Reading a minibinder interface, substitution by substitution

The target is the CDC25-like phosphatase YCH1 from Golovinomyces cichoracearum.

Target sequence: MTYCQPSCGSLTDKHAMAISMTIPRIASKELARILLSEIDGSATVEGSLIPSKIAVVDVRDEDYIGGHIKNSINVPSTTLVIAMPELVRKLQNKELVVFHCALSQQRGPSAALHYLRERDKLSESLGQKVFILDQGFVGWQREFGEDTRLTEGFKKQLWL

Starting binder: SMERLRRLFHEYRAVQDEYDRQERELNESAAARGAPEAESEAIERKYRELRIALGREFRRKVAQ

Structure prediction before any mutation:
């Protein structure tokens, strides 16, 4: 069954307010698998001889406590309007960028959308994939909070 | 103290979850349904206050 929406109106009762862009979500287990694969692929005791191709951007504000994904970059959501151009430039060589906040329901998705718009304006990193970490750090810490290969600064007592 | 920080953190998350739920419901509606303005403002104010208090307590604890 095929629908024609833009120029033909609402032929199938679809809402005219359909979201024109949906940023894909990635589950904690899949992100963990990808991060661990990069670590194993480096194979050196001194760390990677190849720069990481993955960036995780944590946009938590005052709730940036109790741990974070190892090597993630904290860009508080309240700073994003000013910080976004530099963030796009800093991440231009990354193949995968993952945004999240505490729950990934508002701040994380908004940051990811802003990032994509700024990136596209600058015509940078067009092959780069951008995801939202589903369930945010709250979901992540339940599965991987105590995994020191993947999580740094975990304070279990805070989450109990 | 850690117990006070933990208590504030859980309160912050509860308010944040309600705020995020309210915002998500508004985004899912084709027409913006006005949550009662007083209720919406009260939740936002409590969220700001708890977020600020959480940040101050955390910074105080780790500055030692």

Every structure and every effect on binding described here is a computer prediction, and none has been measured.

Q: What does F9I+R24Q do to the starting binder?

A: It is predicted to be harmful. In the binder's first helix, Phe9 packs against target Ile65, Leu158 and Trp159, while Arg24 only grazes target Gln105. The candidate has no reliable pose. Isoleucine may be too small for that hydrophobic patch, though the two substitutions cannot be separated.

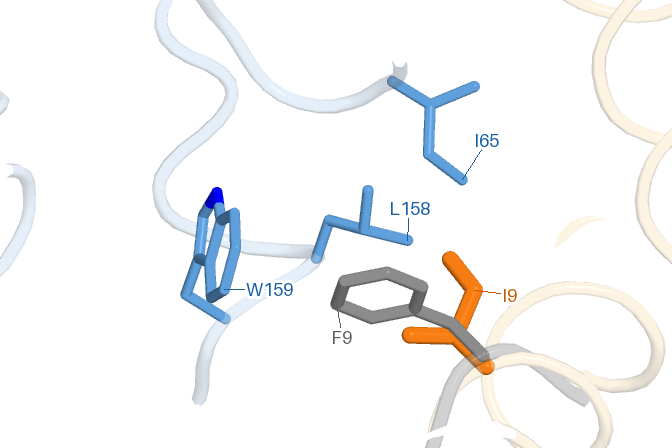
F9I on the parent's pose, with the old side chain gray, the new one orange, and target Ile65, Leu158 and Trp159 blue. These views use one predicted model apiece and draw its polar contacts as dashes; a bond that most other predictions lack is treated as absent in the text.

Q: How does F9L+L54Y fare?

A: This pair is predicted to be damaging. Binder Phe9 and Leu54, one from each helix, both rest on target Ile65. Shrinking one and enlarging the other may spoil their shared fit, and no dependable pose emerges.

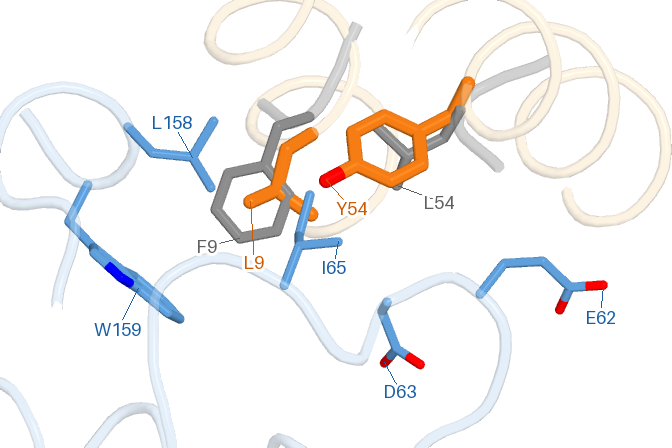
F9L+L54Y on the parent's pose, near target Ile65, Leu158 and Trp159.

Q: What follows from R13E+R51M?

A: The prediction is a harmful change, with an uncertain pose. Binder Arg13 packs on target Trp159 near the like-charged Arg142, so glutamate might seem suitable. However, methionine cannot keep binder Arg51's salt bridge to target Glu62, which may outweigh any relief.

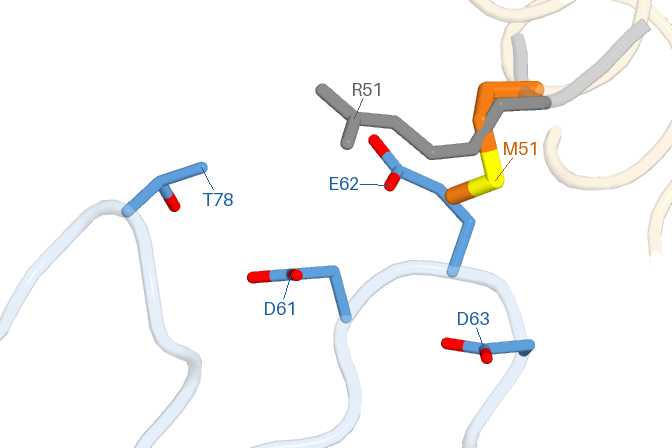
R51M on the parent's pose, near target Glu62 and Asp63.

Q: And Q16R+R51Y?

A: It is predicted to be damaging, and cannot be placed reliably. Binder Gln16 brushes target Asp63, Ala102 and Arg107. Arginine there might repel Arg107, while tyrosine at 51 lacks the charge to pair with target Glu62.

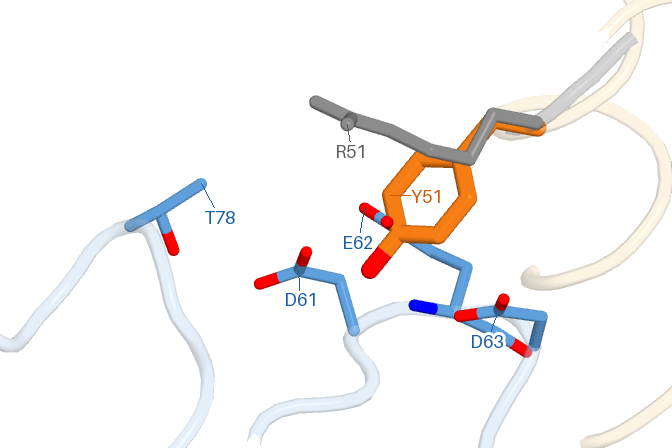
R51Y on the parent's pose, near target Glu62 and Asp63.

Q: What is the effect of R13F+N27L?

A: It is predicted to be highly advantageous, and becomes the parent sequence. Binder Phe13 packs on target Ala102, Leu103 and Val138, and the like-charge pairing with Arg142 disappears. Binder Leu27, like the asparagine before it, only skims target Gln106.

The pose also shifts. Binder Phe9 adds target Asp63, binder Tyr12 packs on target Glu62 and hydrogen bonds to its backbone, and binder Phe58 leaves target Ile65. The new hydrophobic packing is a tempting explanation, but this candidate cannot tell us which substitution matters.

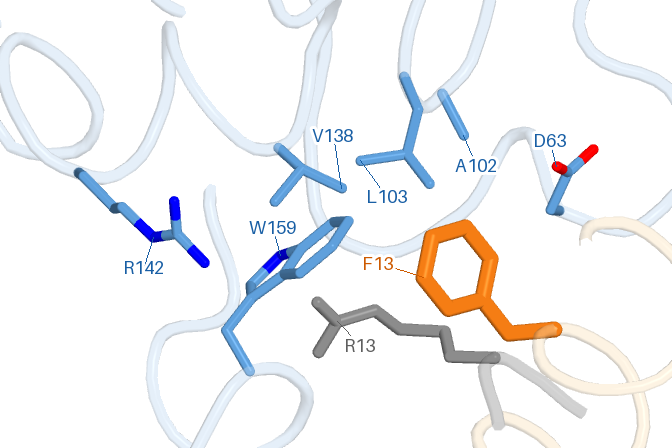
R13F among target Ala102, Leu103, Val138, Arg142 and Trp159.

Q: How does F9A+F13Y compare with this parent sequence?

A: It is predicted to be very harmful. Binder Ala9 makes no steady contact, and Tyr13 packs on target Asp63 and Ala102 but loses Leu103 and Val138. Binder His10 loses its hydrogen bond to the target Leu158 backbone, and binder Glu23 leaves target Gln106. Removing the ring at 9 probably costs substantial packing.

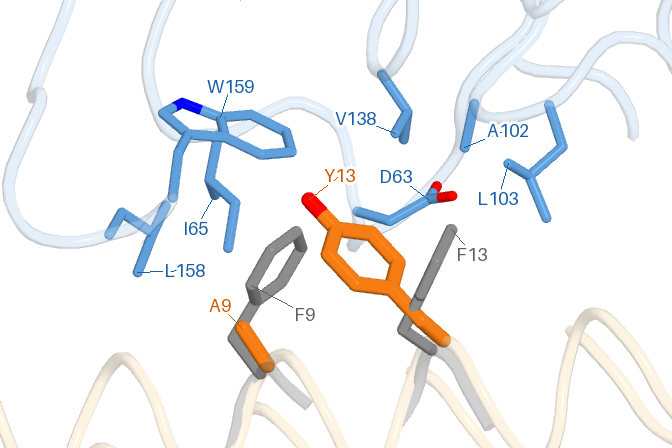
F9A+F13Y with target Asp63, Ile65, Ala102, Leu158 and Trp159.

Q: What comes of M2W+R24S?

A: A damaging effect is predicted. Binder Trp2 keeps methionine's contact with target Gln157 and adds Lys155. Binder Ser24, however, only grazes target Gln106, whereas Arg24 hydrogen bonds to the Gln105 backbone. Extra packing at the helix tip may not repay that lost bond.

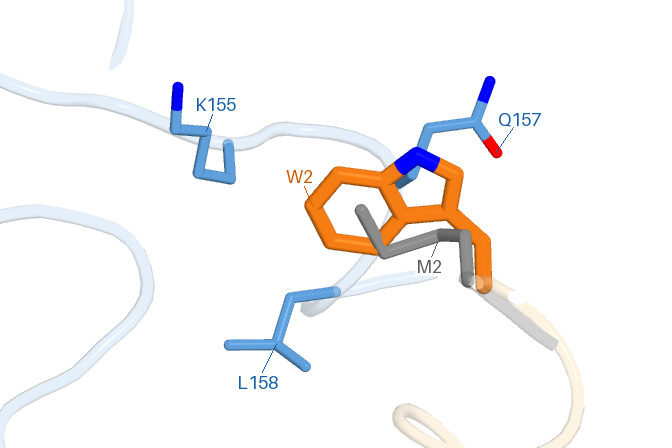
M2W beside target Lys155, Gln157 and Leu158.

Q: What happens with F13Q+R51Q?

A: The pair is predicted to be harmful. Binder Gln13 trades the ring's packing for light contact with target Val138 and Trp159. In the parent's shifted pose, binder Arg51 packs on target Arg107 despite their like charges, and Gln51 merely brushes it and Thr78. Binder Gln16 gains packing and a hydrogen bond with Arg107, but Tyr12 loses its bond to the target Glu62 backbone. Relieving the repulsion seems insufficient to offset these losses.

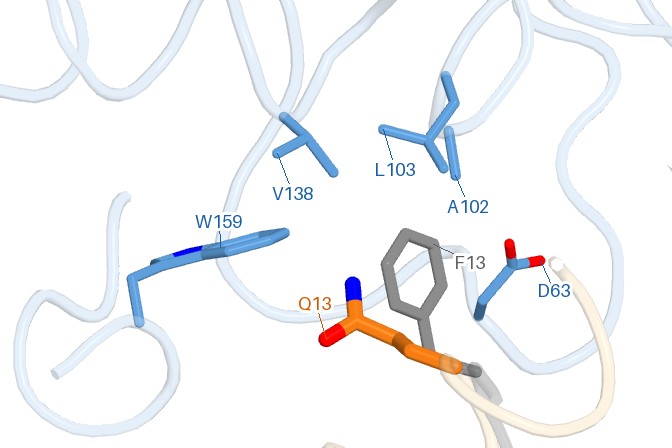
F13Q near target Ala102, Leu103, Val138 and Trp159.

Q: How about R6H+R51Y?

A: This candidate is predicted to be severely damaging, with no trustworthy pose. Binder Arg6 lies against target Leu158, and binder Arg51 against target Arg107. Arginine's long, flexible chain can provide packing that these rigid rings may not reproduce.

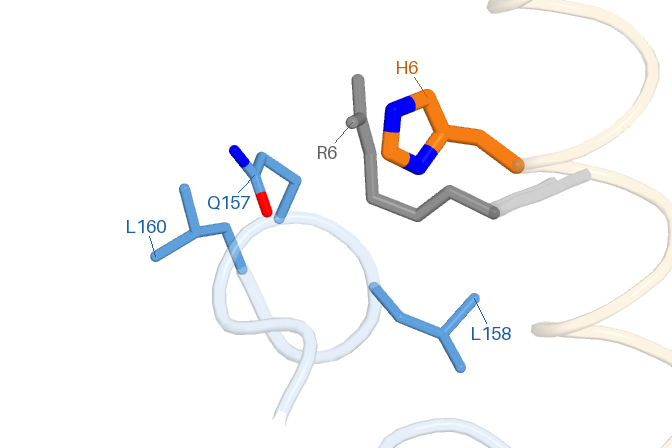
R6H on the parent's pose, near target Gln157, Leu158 and Leu160.

Q: What does E44D+R48Y do in the second helix?

A: It is predicted to be strongly harmful. Binder Glu44 hydrogen bonds to target His114, but the shorter aspartate holds no steady contact. Binder Arg48 packs on target Thr78 and Val81, while Tyr48 keeps Thr78 and bonds to its backbone. The pose shifts, and binder His10 and Tyr12 lose their bonds to the target backbone, suggesting that a local change can unsettle the other helix.

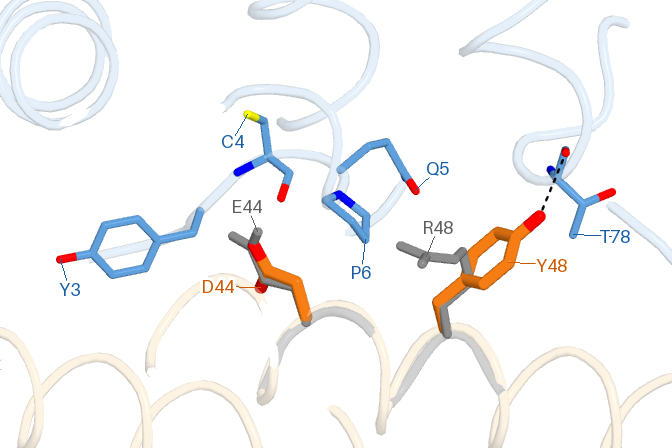
E44D+R48Y, with the old binder laid onto the new pose, near target Tyr3, Cys4, Gln5, Pro6 and Thr78.

Q: What is the outcome of R48F+I52L?

A: A very damaging change is predicted, and the pose is unresolved. Binder Arg48 and Ile52 both pack on target Thr78. Both replacements are hydrophobic, so shape or charge may matter more here than a greasy surface.

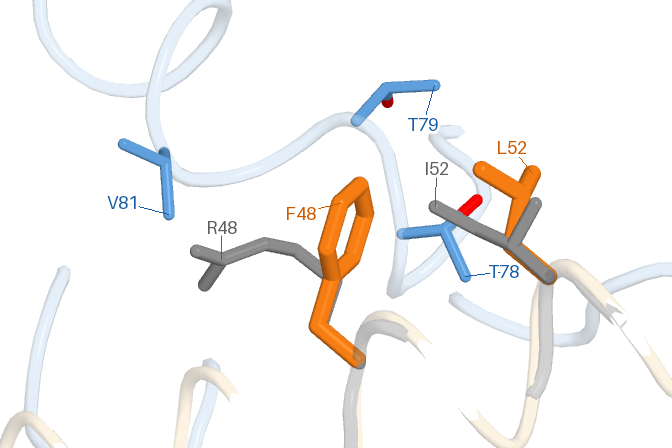
R48F+I52L on the parent's pose, near target Thr78, Thr79 and Val81.

Q: How does the charge-preserving pair E44D+R48K fare?

A: It is predicted to be very harmful. Binder Asp44 again misses target His114, and Lys48 loses target Val81 while hardly reaching Thr78. Keeping the charges appears insufficient when reach and shape change.

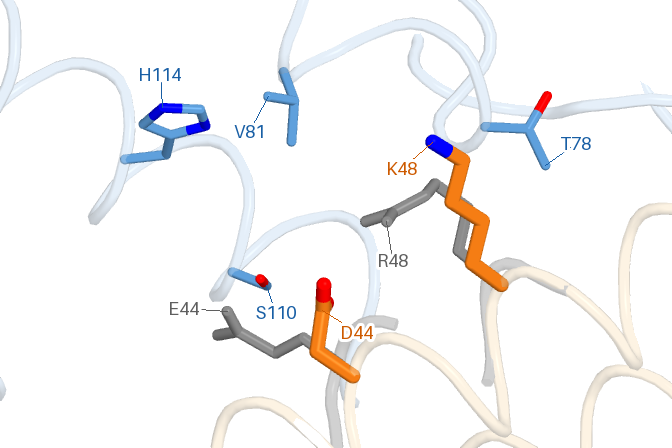
E44D+R48K near target Thr78, Val81 and His114.

Q: What results from R48L+R59H?

A: The candidate is predicted to be highly damaging and has no reliable pose. Binder Arg59 packs on target Glu62 and forms a salt bridge that a shorter, mostly neutral histidine is unlikely to keep. Leucine may also fall short of binder Arg48's contacts with target Thr78 and Val81.

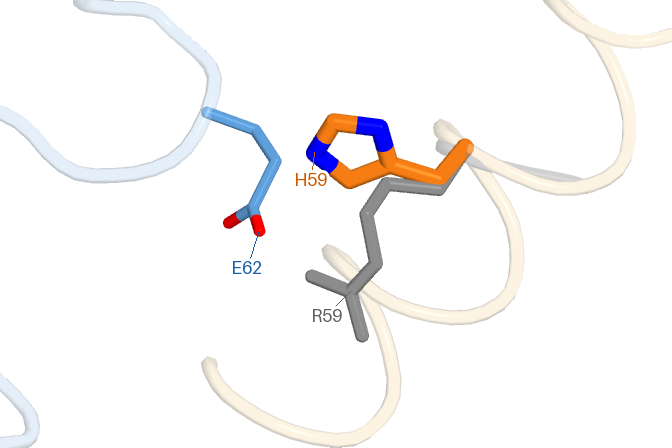
R59H on the parent's pose, beside target Glu62.

Q: And L27K+R48Y?

A: This is predicted to be strongly harmful. Binder Lys27 still only skims target Gln106, now also brushing Ser110. Binder Tyr48 keeps target Thr78 but loses Val81, and the unchanged Glu44 loses its bond to target His114. Positions 44 and 48 may work together, though a cost from Lys27 remains possible.

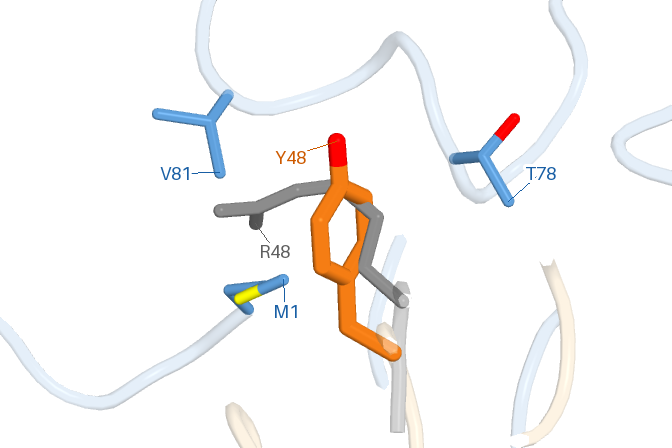
R48Y near target Met1, Thr78 and Val81.

Q: What does F9M+D20S bring?

A: It is predicted to be severely damaging, leaving the pose uncertain. Flexible methionine may not replace binder Phe9's flat ring against target Asp63, Ile65, Leu158 and Trp159. Serine also shortens and neutralizes binder Asp20, which packs on target Gln106.

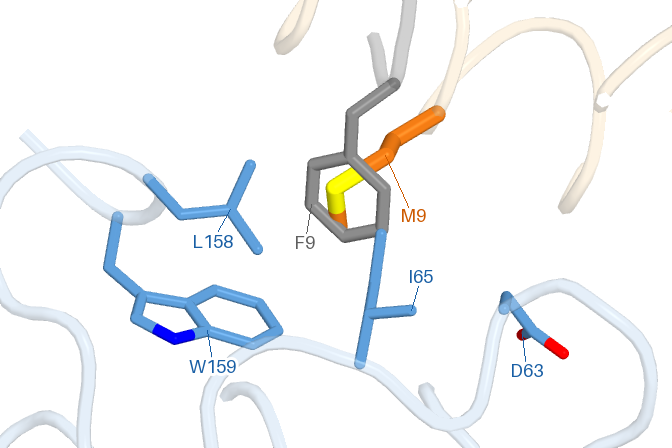
F9M near target Asp63, Ile65, Leu158 and Trp159.

Q: What is the effect of F13R+A31T?

A: It is predicted to be helpful, and becomes the parent sequence. The restored binder Arg13 only brushes target Asp63, Val138 and Trp159, giving up the ring's packing. Neither alanine nor threonine at binder position 31 makes steady contact. The contacts do not explain this gain, but Phe13 is evidently dispensable here, which suggests that Leu27 contributed to the earlier one.

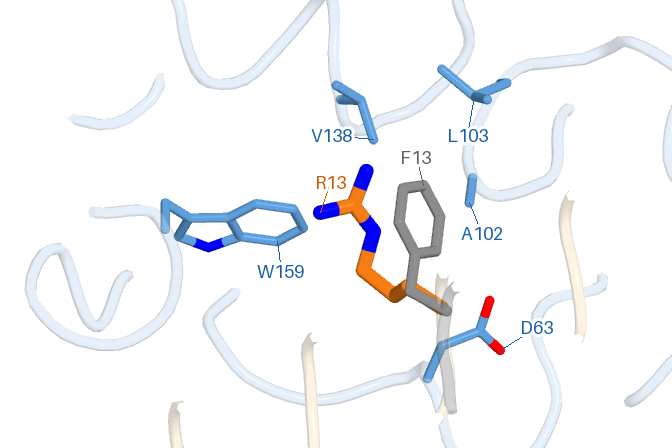
F13R among target Asp63, Ala102, Leu103, Val138 and Trp159.

Q: How does R51H+R59M compare with the updated parent sequence?

A: It is predicted to be very harmful. Binder His51 leaves target Arg107 and just grazes Gln106. Binder Met59 cannot form the salt bridge and scarcely meets target Glu62, which binder Phe58 also leaves. The second helix appears to lose its hold at both sites.

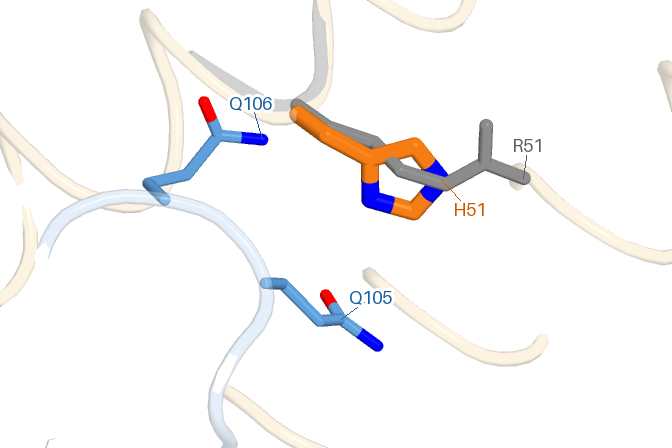
R51H, with the old binder laid onto the new pose, near target Gln105 and Gln106.

Q: What happens with Y12K+R59K?

A: A highly damaging effect is predicted. Binder Lys12 only grazes target Glu62, losing tyrosine's hydrogen bond to that backbone and its packing on Glu62 and Asp63. Lys59 makes no steady contact. Binder Arg24 gains target Gln106, but Phe9 loses Asp63. This acidic loop seems to need more than positive charge.

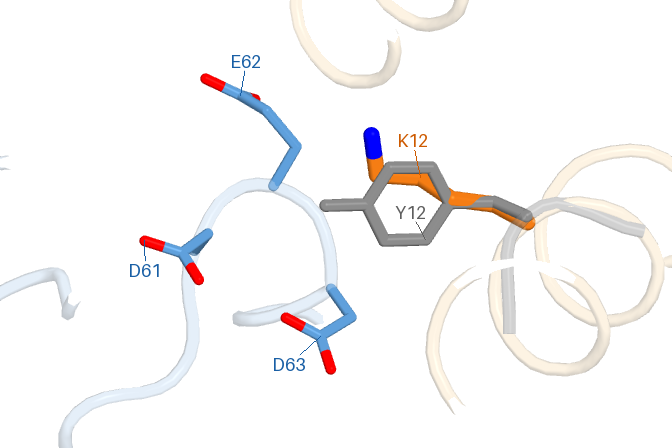
Y12K beside target Asp61, Glu62 and Asp63.

Q: What does L5I+D17E do?

A: It is predicted to be tolerated, with no clear gain, so the parent sequence stays. Binder Ile5 loosens its contact with target Leu158, while the longer Glu17 packs on target Leu103, which aspartate only brushed. Binder Arg6 adds target Leu160. These small changes may cancel out.

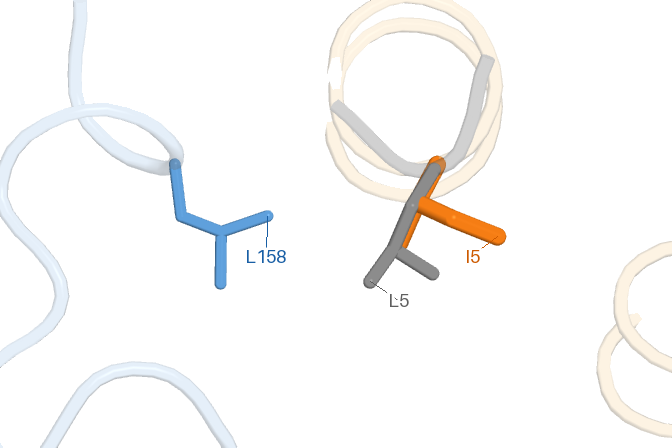
L5I beside target Leu158.

The best design overall is the F13R+A31T candidate, whose modelled interface is confident and is predicted to be far better than the start's. With Arg13 restored, it differs from the start only by N27L+A31T.

Final binder: SMERLRRLFHEYRAVQDEYDRQERELLESATARGAPEAESEAIERKYRELRIALGREFRRKVAQ

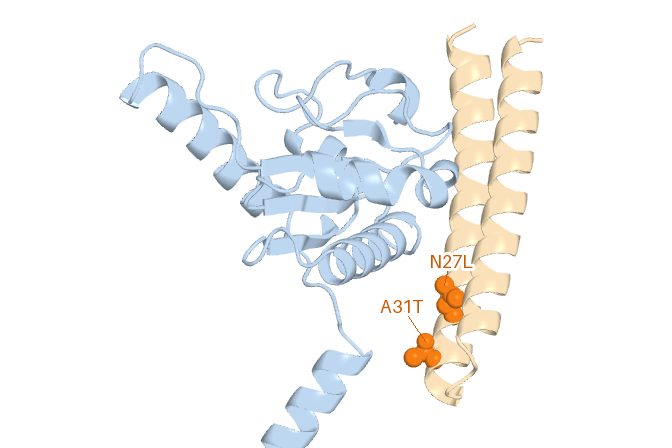
The final complex, with the target pale blue, the binder pale orange and the side chains that differ from the start as orange spheres.

What does this target want? The predictions favor phenylalanine at binder position 9 against target Ile65, Leu158 and Trp159, supported by binder Met2, Leu5, Arg6 and His10 around Leu158. At the target's acidic Glu62 and Asp63, they favor Tyr12 for packing and a backbone hydrogen bond, and Arg59 for a salt bridge. Binder Asp20 pairs with target Arg107, and binder Arg24 bonds to the Gln105 backbone.

On the second helix, they favor long side chains: Glu44 reaching target His114, Arg48 lying across target Thr78 and Val81, and Arg51 packing on target Arg107 despite its charge. Position 13 accommodates arginine or phenylalanine. Leu27 and Thr31 are worth keeping, although direct contacts do not account for their predicted benefit.

The predictions argue against removing the ring at 9 or 12, shortening Glu44, or replacing Arg48, Arg51 or Arg59, even with lysine at 48 or 59. Because every candidate carries two substitutions, these preferences are inferred from recurring patterns and contacts.